# Mutating an antibody against a helix-turn-helix domain protein

The target is a helix-turn-helix domain protein: MLGGDRLKFLRIYHSLTQKHMAECLGCSTRWIKGIERCEVIPTEKMYHDWLDCCYGLLKPREEKKTSKKAKVKNNSVKQ

The starting antibody Fv, numbered sequentially along each chain: VH: QVQLQESGPGLVKPSETLSLTCTVSGGSLSSRDYPWTWIRQSPGKGLEWIGHIYYRGATKYNPSLKSRLTISIDTSKTQFSLKLSSVTAADTAIYYCVREDIGTGFDIWGQGTMVTVSS VL: DIQMTQSPSSLSASVGDRVTITCQASQDISNAVNWYQQKPGKAPKLLIYDASKLHTGVPSRFSGSGSGTDFTFTISSLQPEDIATYFCQHSYLGPPAFGGGTKVEIK

Computed backbone of the complex, before any changes:
């Protein structure tokens, strides 16, 4: 398993933002930052998803169109 | 012990397609850790990264070559390949197939094969 | 695209000399620099990764340093078997790119 500094370089190498990575993994950008600073150790699943996201084999999750109904969008608190 | 070997025609006519195969022995292509890479070397341009393929089929290409370039993989034959269309004299080079270790760099290289583009 | 400008293009030194080669990136690439040795007629061989880490089996006379845009590769005491061309390379952003190479010869 690569260390967090190397995972950061892999994300940059593939031209991905921390936000894009967070959306691929289904977590917050705070978690991504924590992993890259070596403050948090990713689970094996998160690590594999990180690599698959970098390779373009895992995309940001598309929410159901109906689940993003105007009500949900209007209720958006911060991220 | 993992070894890489390039094969294909050493002479290609201008405007035709350059086609090379890399055969990998002593290991499997199927790893998250090892994108499979093509790099070429010429007197005019030195070492130039062409692109890579991940065993599940995802590719990354040098933008300067992307419009003419296809990299493919066949994990059952432990092979990956390069096709570069519409070649010119500028494509004359030694072509290397290379293992990329995402933790370090280009750590295993084939011996290289010379490809000359000439009429 | 990020360019790597390597200098000098060639040098000649005596056995036992300290040899220094530099590489400049066209933008900040943190420590995402590797160094390769290529002997005549052979493929390149990875020596240094992440600016300063020795690849497995590489003699300790080889070293690297730097961060940002300016990088240095050093052979602390040149040996006859070190006759080669040396290349820097980045894999930070966009296509990976190599420096133009430095040919090292013995006087």
């Amino acid at each position: 398993m690569l260390g967090g500094d190397r995972l950061k370089f892999l994300r940059i190498y593939h031209s991905l933002t921390q936000k894009h990575m967070a959306e691929c993994l289904g977590c917050s950008t705070r978690w991504i930052k924590g992993i890259e600073r070596c403050e948090v150790i990713p689970t094996e699943k998160m690590y594999h998803d990180w690599l698959d996201c970098c390779y373009g084999l895992l995309k940001p999750r598309e929410e159901k169109k109906t689940s993003k109904k105007a009500k949900v969008k209007n209720n958006s608190v911060k991220q | 012990q993992v070894q890489l070997q390039e094969s294909g025609p050493g002479l290609v006519k201008p405007s035709e397609t350059l086609s090379l195969t890399c055969t990998v022995s002593g290991g499997s292509l199927s790893s998250r850790d090892y994108p499979w890479t093509w790099i070429r070397q010429s007197p005019g341009k030195g070492l130039e990264w062409i692109g890579h393929i991940y065993y599940r089929g995802a590719t990354k290409y040098n933008p300067s070559l992307k419009s003419r370039l296809t990299i493919s993989i066949d994990t059952s034959k432990t092979q990956f390949s390069l096709k570069l269309s519409s070649v010119t004299a500028a494509d004359t080079a030694i072509y290397y197939c290379v293992r990329e270790d995402i933790g370090t760099g280009f750590d295993i290289w084939g011996q290289g094969t010379m490809v000359t583009v000439s009429s | 695209d990020i360019q790597m400008t390597q200098s000098p293009s060639s040098l000649s030194a005596s056995v036992g000399d300290r040899v220094t080669i530099t590489c400049q990136a066209s933008q900040d690439i943190s420590n995402a620099v590797n160094w390769y040795q290529q002997k005549p007629g052979k493929a390149p061989k990875l020596l240094i990764y992440d600016a300063s880490k020795l690849h497995t089996g590489v003699p300790s006379r080889f070293s690297g340093s730097g961060s940002g845009t300016d990088f240095t590769f050093t052979i602390s005491s040149l040996q006859p078997e070190d006759i080669a061309t040396y290349f820097c390379q980045h894999s930070y952003l966009g296509p990976p790119a190599f420096g133009g190479g430095t040919k090292v010869e013995i006087k």

All structures and binding effects here come from computation, not measurement.

## Round 1: Heavy Thr104 to Asn

Evaluating heavy Thr104 to Asn suggests far poorer binding to the target. In the starting design, this CDR-H3 threonine hydrogen-bonds through its backbone to target Arg6. Asparagine has the same backbone atoms, so threonine's branched side chain may help shape the loop. The variant cannot be placed reliably on the target, leaving that explanation tentative. Threonine stays.

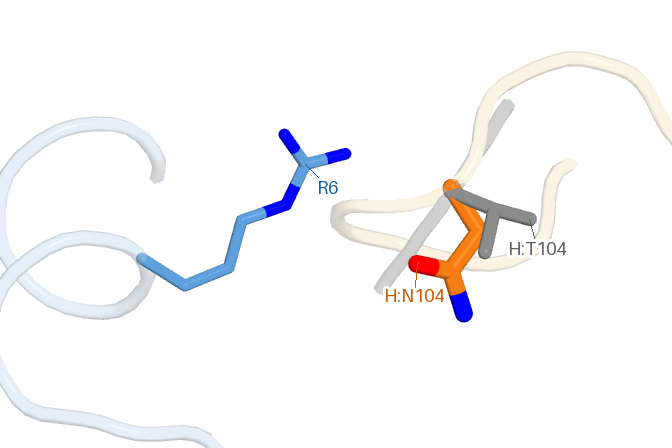
Heavy Thr104 to Asn, laid onto the earlier pose beside target Arg6, with the old side chain gray, the new one orange and target residues blue. Each close-up shows one of several predicted models, with close polar atoms joined by dashes; the text goes by what most predictions agree on, which may be fewer bonds.

## Round 2: Heavy Arg32 to Ser

In a word, the prediction for heavy Arg32 to Ser is neutral. The CDR-H1 arginine rests against target His48 and Leu51 and forms a salt bridge with Asp52. Serine gives these up, keeping only the backbone hydrogen bond to target Tyr55. A salt bridge can look important yet add little, perhaps because water satisfies the charges nearly as well. The running best is unchanged.

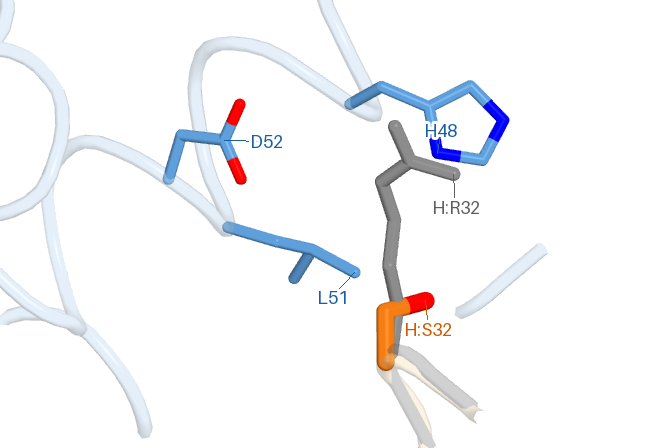
Heavy Arg32 to Ser, with target His48, Leu51 and Asp52.

## Round 3: Heavy Arg56 to Thr

Modelled against the target, heavy Arg56 to Thr shows a loss in affinity. Threonine preserves this CDR-H2 position's contact with target Leu57 but cannot form arginine's salt bridge to Asp52.

Other contacts also disappear: heavy Arg32 and Ala58 let go of target Tyr55, and heavy Tyr54 leaves Leu57. The cost may therefore reflect a wider loosening as well as the missing charge. Arginine is retained.

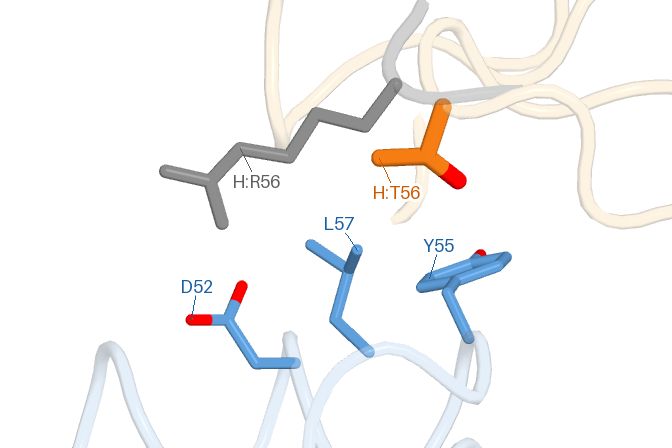
Heavy Arg56 to Thr, with target Asp52, Tyr55 and Leu57.

## Round 4: Light Ser91 to Phe

For light Ser91 to Phe, the predicted binding verdict is favorable. The small CDR-L3 serine touches only target Tyr13, whereas phenylalanine also reaches Arg6 and Phe9. Its ring plausibly fills spare room among these side chains, burying nonpolar surface. Although heavy Lys60 loses contact with target Tyr13, this variant becomes the running best.

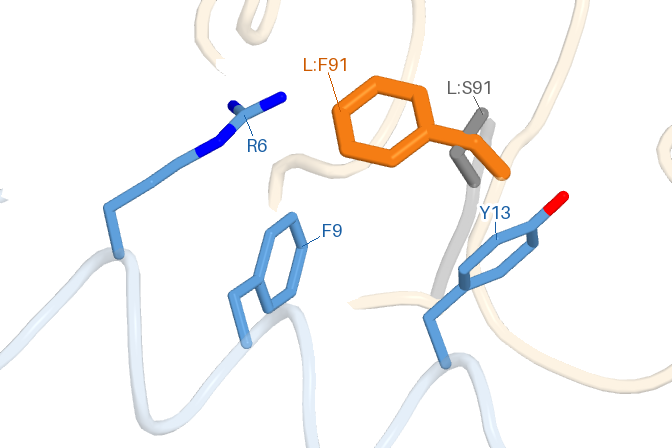
Light Ser91 to Phe, with target Arg6, Phe9 and Tyr13.

## Round 5: Heavy Ile102 to Glu

Here is what heavy Ile102 to Glu is expected to do: it lowers affinity sharply. The CDR-H3 isoleucine nestles against target Leu2, Leu51 and Tyr55, while its backbone hydrogen-bonds to Arg6. With glutamate, no dependable binding arrangement emerges. The likely problem is the cost of stripping water from a charge to bury it in a hydrophobic patch. Isoleucine stays.

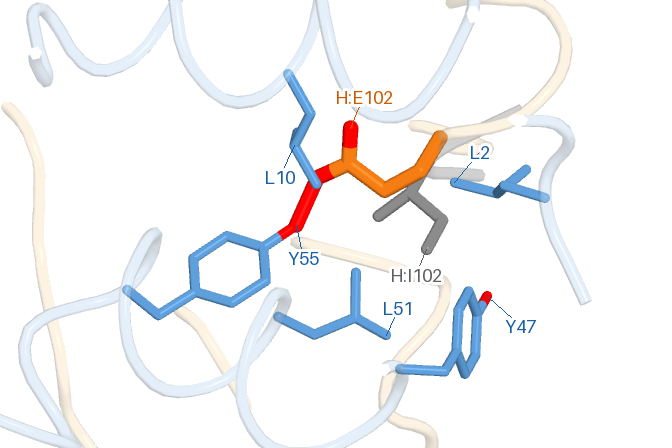
Heavy Ile102 to Glu, with target Leu2, Leu10, Tyr47, Leu51 and Tyr55.

## Round 6: Heavy Gly103 to Pro

With heavy Gly103 to Pro, the modelled interface binds much worse. In the running best, this CDR-H3 glycine only grazes target Leu2 and Arg6. Proline adds packing against Leu2 and a backbone hydrogen bond to Arg6, but heavy Ile102 loses target Leu51 and light Phe91 loses target Phe9. Proline's ring restricts the backbone and probably disturbs more useful contacts than it creates. Glycine is kept.

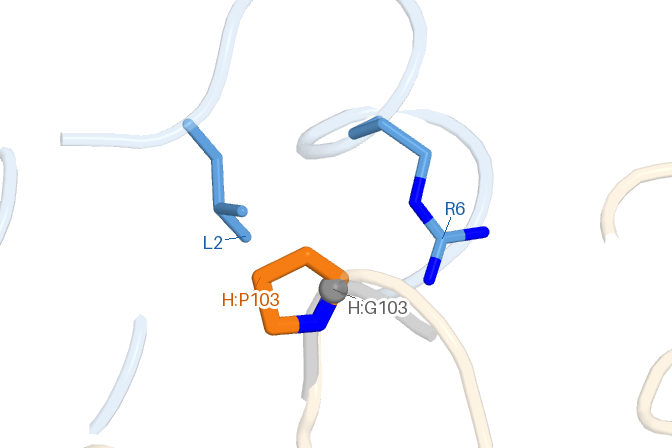
Heavy Gly103 to Pro, with target Leu2 and Arg6.

## Round 7: Light Pro96 to Gln

The calculation for light Pro96 to Gln suggests poorer binding. Both residues lie against target Tyr13 from CDR-L3, and glutamine adds a hydrogen bond to it. Heavy Lys60 also regains contact with target Tyr13, and heavy Gly103 makes a backbone hydrogen bond to Arg6. These gains do not explain the decline; a long polar side chain may simply fit this spot poorly. Proline remains.

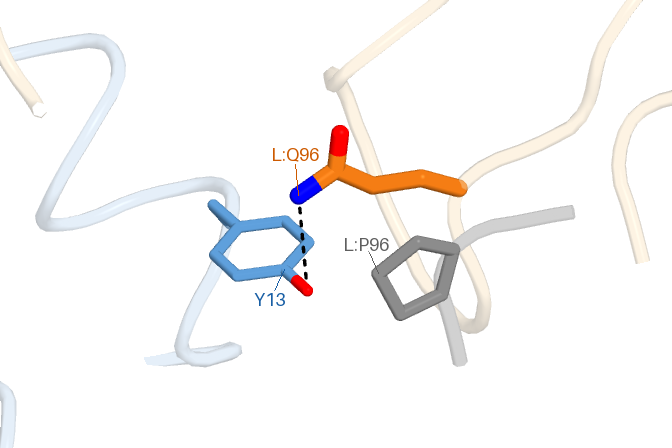
Light Pro96 to Gln, with target Tyr13.

## Round 8: Heavy Tyr55 to Phe

Summed up in a word, heavy Tyr55 to Phe is predicted to be worse. The CDR-H2 tyrosine hydrogen-bonds to target Asp52 and leans on both Asp52 and Leu57. Phenylalanine, which lacks only the hydroxyl, holds no lasting contact with the target, though heavy Lys60 picks up target Tyr13. The hydrogen bond appears to anchor the whole side chain. The mutation is dropped.

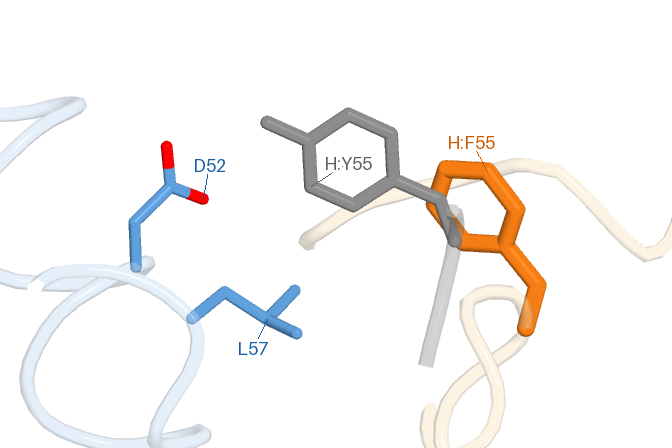
Heavy Tyr55 to Phe, with target Asp52 and Leu57.

## Round 9: Heavy Tyr55 to Arg

Against the target, heavy Tyr55 to Arg gives a computed gain in affinity. Arginine replaces tyrosine's hydrogen bond to target Asp52 with a salt bridge and still lies along Leu57. Together with the phenylalanine result, this suggests that the position needs a good polar partner for the aspartate more than it needs a ring. Arg55 joins light Phe91 in the running best.

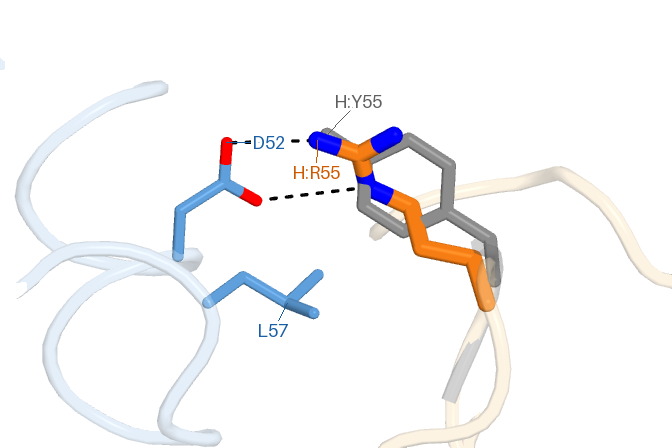
Heavy Tyr55 to Arg, with target Asp52 and Leu57.

## Round 10: Heavy Gly103 to Ser

Looking at heavy Gly103 to Ser, the computed verdict on binding is neutral. Like glycine, serine merely brushes target Leu2 and Arg6. The loop evidently tolerates a small side chain here, which points to proline's rigid ring as the likely trouble in round 6. With nothing gained, glycine stays.

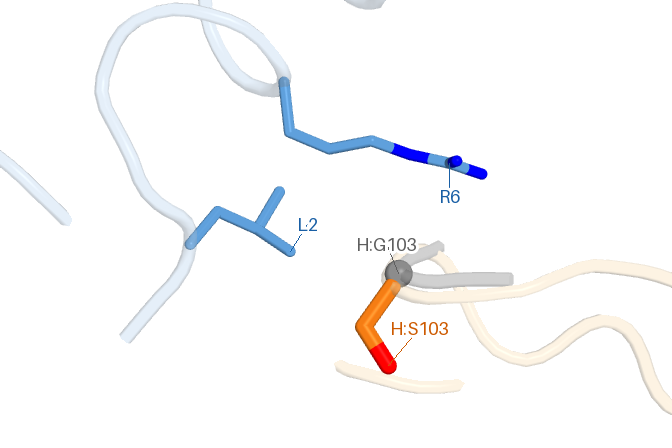
Heavy Gly103 to Ser, with target Leu2 and Arg6.

## Round 11: Heavy Arg32 to Tyr

Heavy Arg32 to Tyr is expected to leave this binder's affinity about where it is. Tyrosine maintains the packing against target His48 and Leu51 but gives up the salt bridge to Asp52. Since small serine and bulky tyrosine both substitute without a clear effect, this side chain seems to contribute little. The running best keeps arginine.

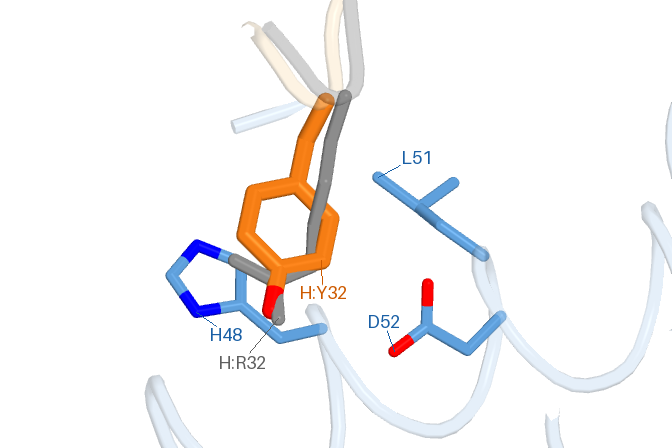
Heavy Arg32 to Tyr, with target His48, Leu51 and Asp52.

## Round 12: Heavy Gly103 to Pro

For heavy Gly103 to Pro, now tried alongside heavy Arg55, the interface is again predicted to bind far worse. Proline turns glycine's glancing contacts into packing on target Leu2 and a backbone hydrogen bond to Arg6. Meanwhile heavy Ile102 once more loses target Leu51, and heavy Thr104 loses its backbone bond to Arg6. The repeated loss at Ile102 supports the idea that proline distorts CDR-H3. Glycine remains.

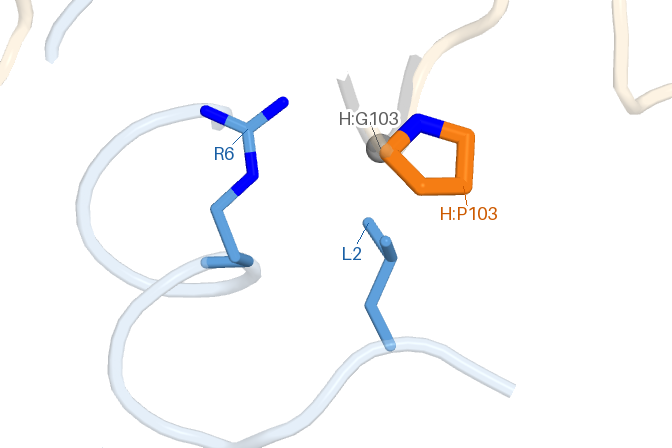
Heavy Gly103 to Pro, with target Leu2 and Arg6.

## Round 13: Light Gly94 to Met

Modelling light Gly94 to Met suggests better binding to the target. The CDR-L3 glycine hardly reaches target Tyr13. Methionine settles against Tyr13 and His14, and its backbone hydrogen-bonds to that of Tyr13.

The surroundings adjust too. Heavy Lys60 trades a hydrogen bond to the target Tyr13 backbone for bonds to His14 and the Cys54 backbone. Light Phe91 regains a lapsed contact with target Tyr13, while light Leu93 loses Ser15. The benefit probably combines new packing with this rearrangement, and Met94 enters the running best.

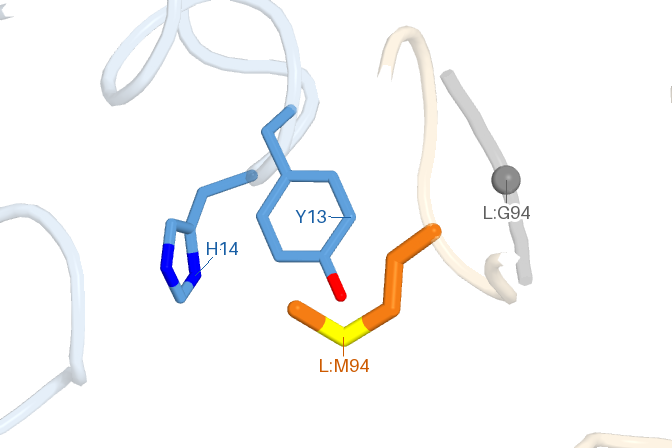
Light Gly94 to Met, with target Tyr13 and His14.

## Round 14: Light Pro96 to Thr

One word covers the prediction for light Pro96 to Thr: neutral. Threonine takes over proline's contact with target Tyr13, although light Phe91 slips off that residue. Compared with the glutamine result, this suggests that compactness matters more here than proline's ring itself. Proline is retained.

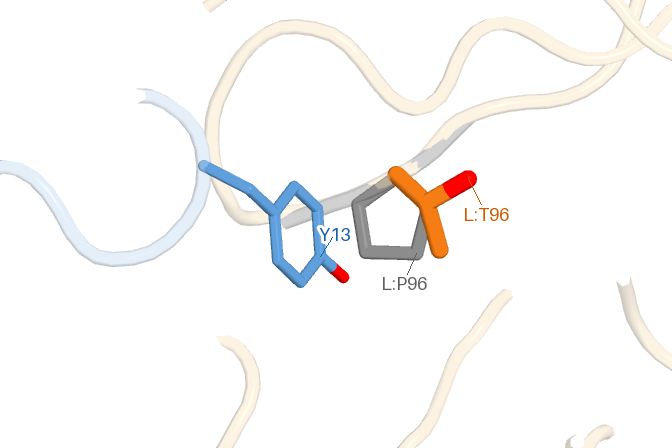
Light Pro96 to Thr, with target Tyr13.

## Round 15: Heavy Arg55 to His

Modelled against the target, heavy Arg55 to His shows essentially no change in affinity. Histidine offers target Asp52 a hydrogen bond in place of the salt bridge and keeps the contact with Leu57. A full positive charge thus seems unnecessary, provided the side chain engages the aspartate well. Tyrosine hydrogen-bonds there too, so the contacts alone do not explain its weaker showing. Arginine stays.

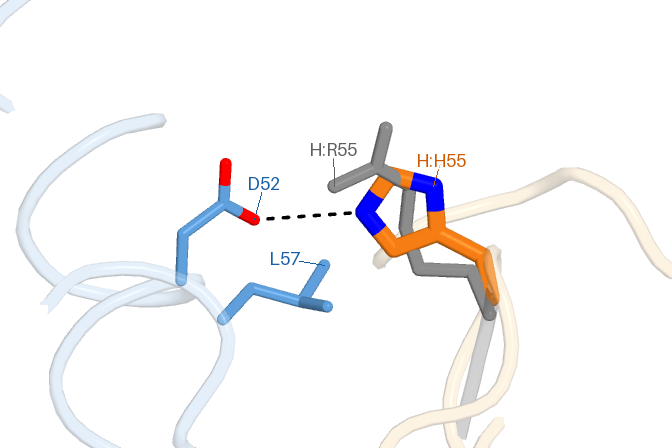
Heavy Arg55 to His, with target Asp52 and Leu57.

## Round 16: Light Met94 to Leu

For light Met94 to Leu, the predicted binding verdict is neutral. Leucine reproduces both the packing on target Tyr13 and His14 and the backbone hydrogen bond with Tyr13. The site appears to reward a medium-sized hydrophobic side chain, with no special need for sulfur. Methionine is kept.

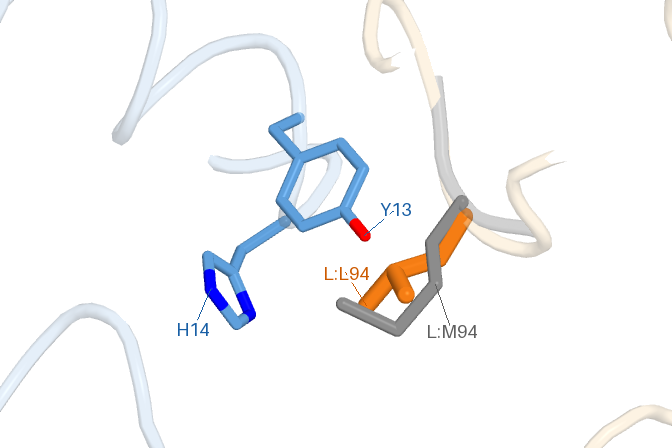
Light Met94 to Leu, with target Tyr13 and His14.

## Round 17: Light Leu93 to Ala

Light Leu93 to Ala keeps the computed affinity roughly unchanged. The CDR-L3 leucine rests on target Ile12, while alanine only skims Ile12 and Tyr13. Losing that packing costs little, so it is probably peripheral to the interface. Leucine stays.

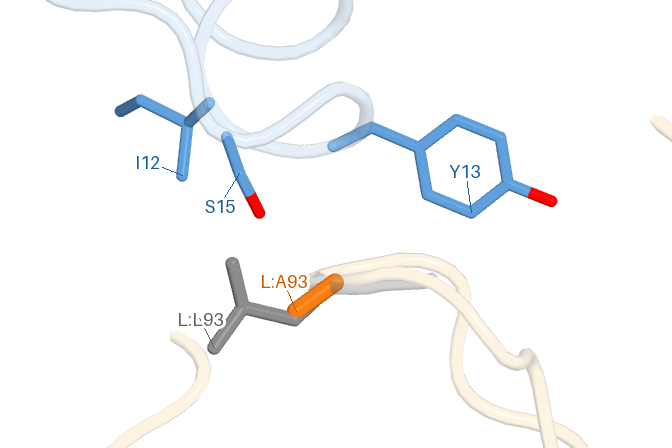
Light Leu93 to Ala, with target Ile12, Tyr13 and Ser15.

## What this target wants from a binder

The best design overall carries light Ser91 to Phe, heavy Tyr55 to Arg and light Gly94 to Met. It is predicted to bind far better than the starting antibody, with a confidently modelled interface.

Its sequence is: VH: QVQLQESGPGLVKPSETLSLTCTVSGGSLSSRDYPWTWIRQSPGKGLEWIGHIYRRGATKYNPSLKSRLTISIDTSKTQFSLKLSSVTAADTAIYYCVREDIGTGFDIWGQGTMVTVSS VL: DIQMTQSPSSLSASVGDRVTITCQASQDISNAVNWYQQKPGKAPKLLIYDASKLHTGVPSRFSGSGSGTDFTFTISSLQPEDIATYFCQHFYLMPPAFGGGTKVEIK

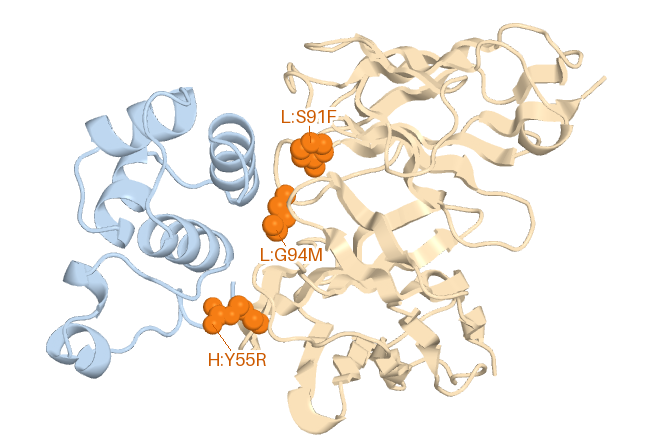
The final complex, with the target pale blue, the binder pale orange and the side chains that differ from the start shown as orange spheres.

The predictions favor nonpolar bulk around target Tyr13: phenylalanine at light 91, which also reaches Arg6, and methionine or leucine at light 94, which also covers His14. Nearby, light 96 does best with a compact residue such as proline or threonine.

In CDR-H3, they favor hydrophobic Ile102 against target Leu2, Leu51 and Tyr55, glycine or serine at heavy 103, and threonine at heavy 104. Backbone hydrogen bonds from this loop hold target Arg6, which also pairs with light Asp50, a position left untested.

At target Asp52 and Leu57, the models prefer arginine or histidine at heavy 55. Arginine also beats threonine at heavy 56, though in the final model it contacts only Leu57. Heavy 32 and light 93 tolerate the substitutions tried.

The changes to avoid, by these predictions, are above all glutamate at heavy 102, proline at heavy 103 and asparagine at heavy 104, followed by phenylalanine at heavy 55, threonine at heavy 56 and glutamine at light 96.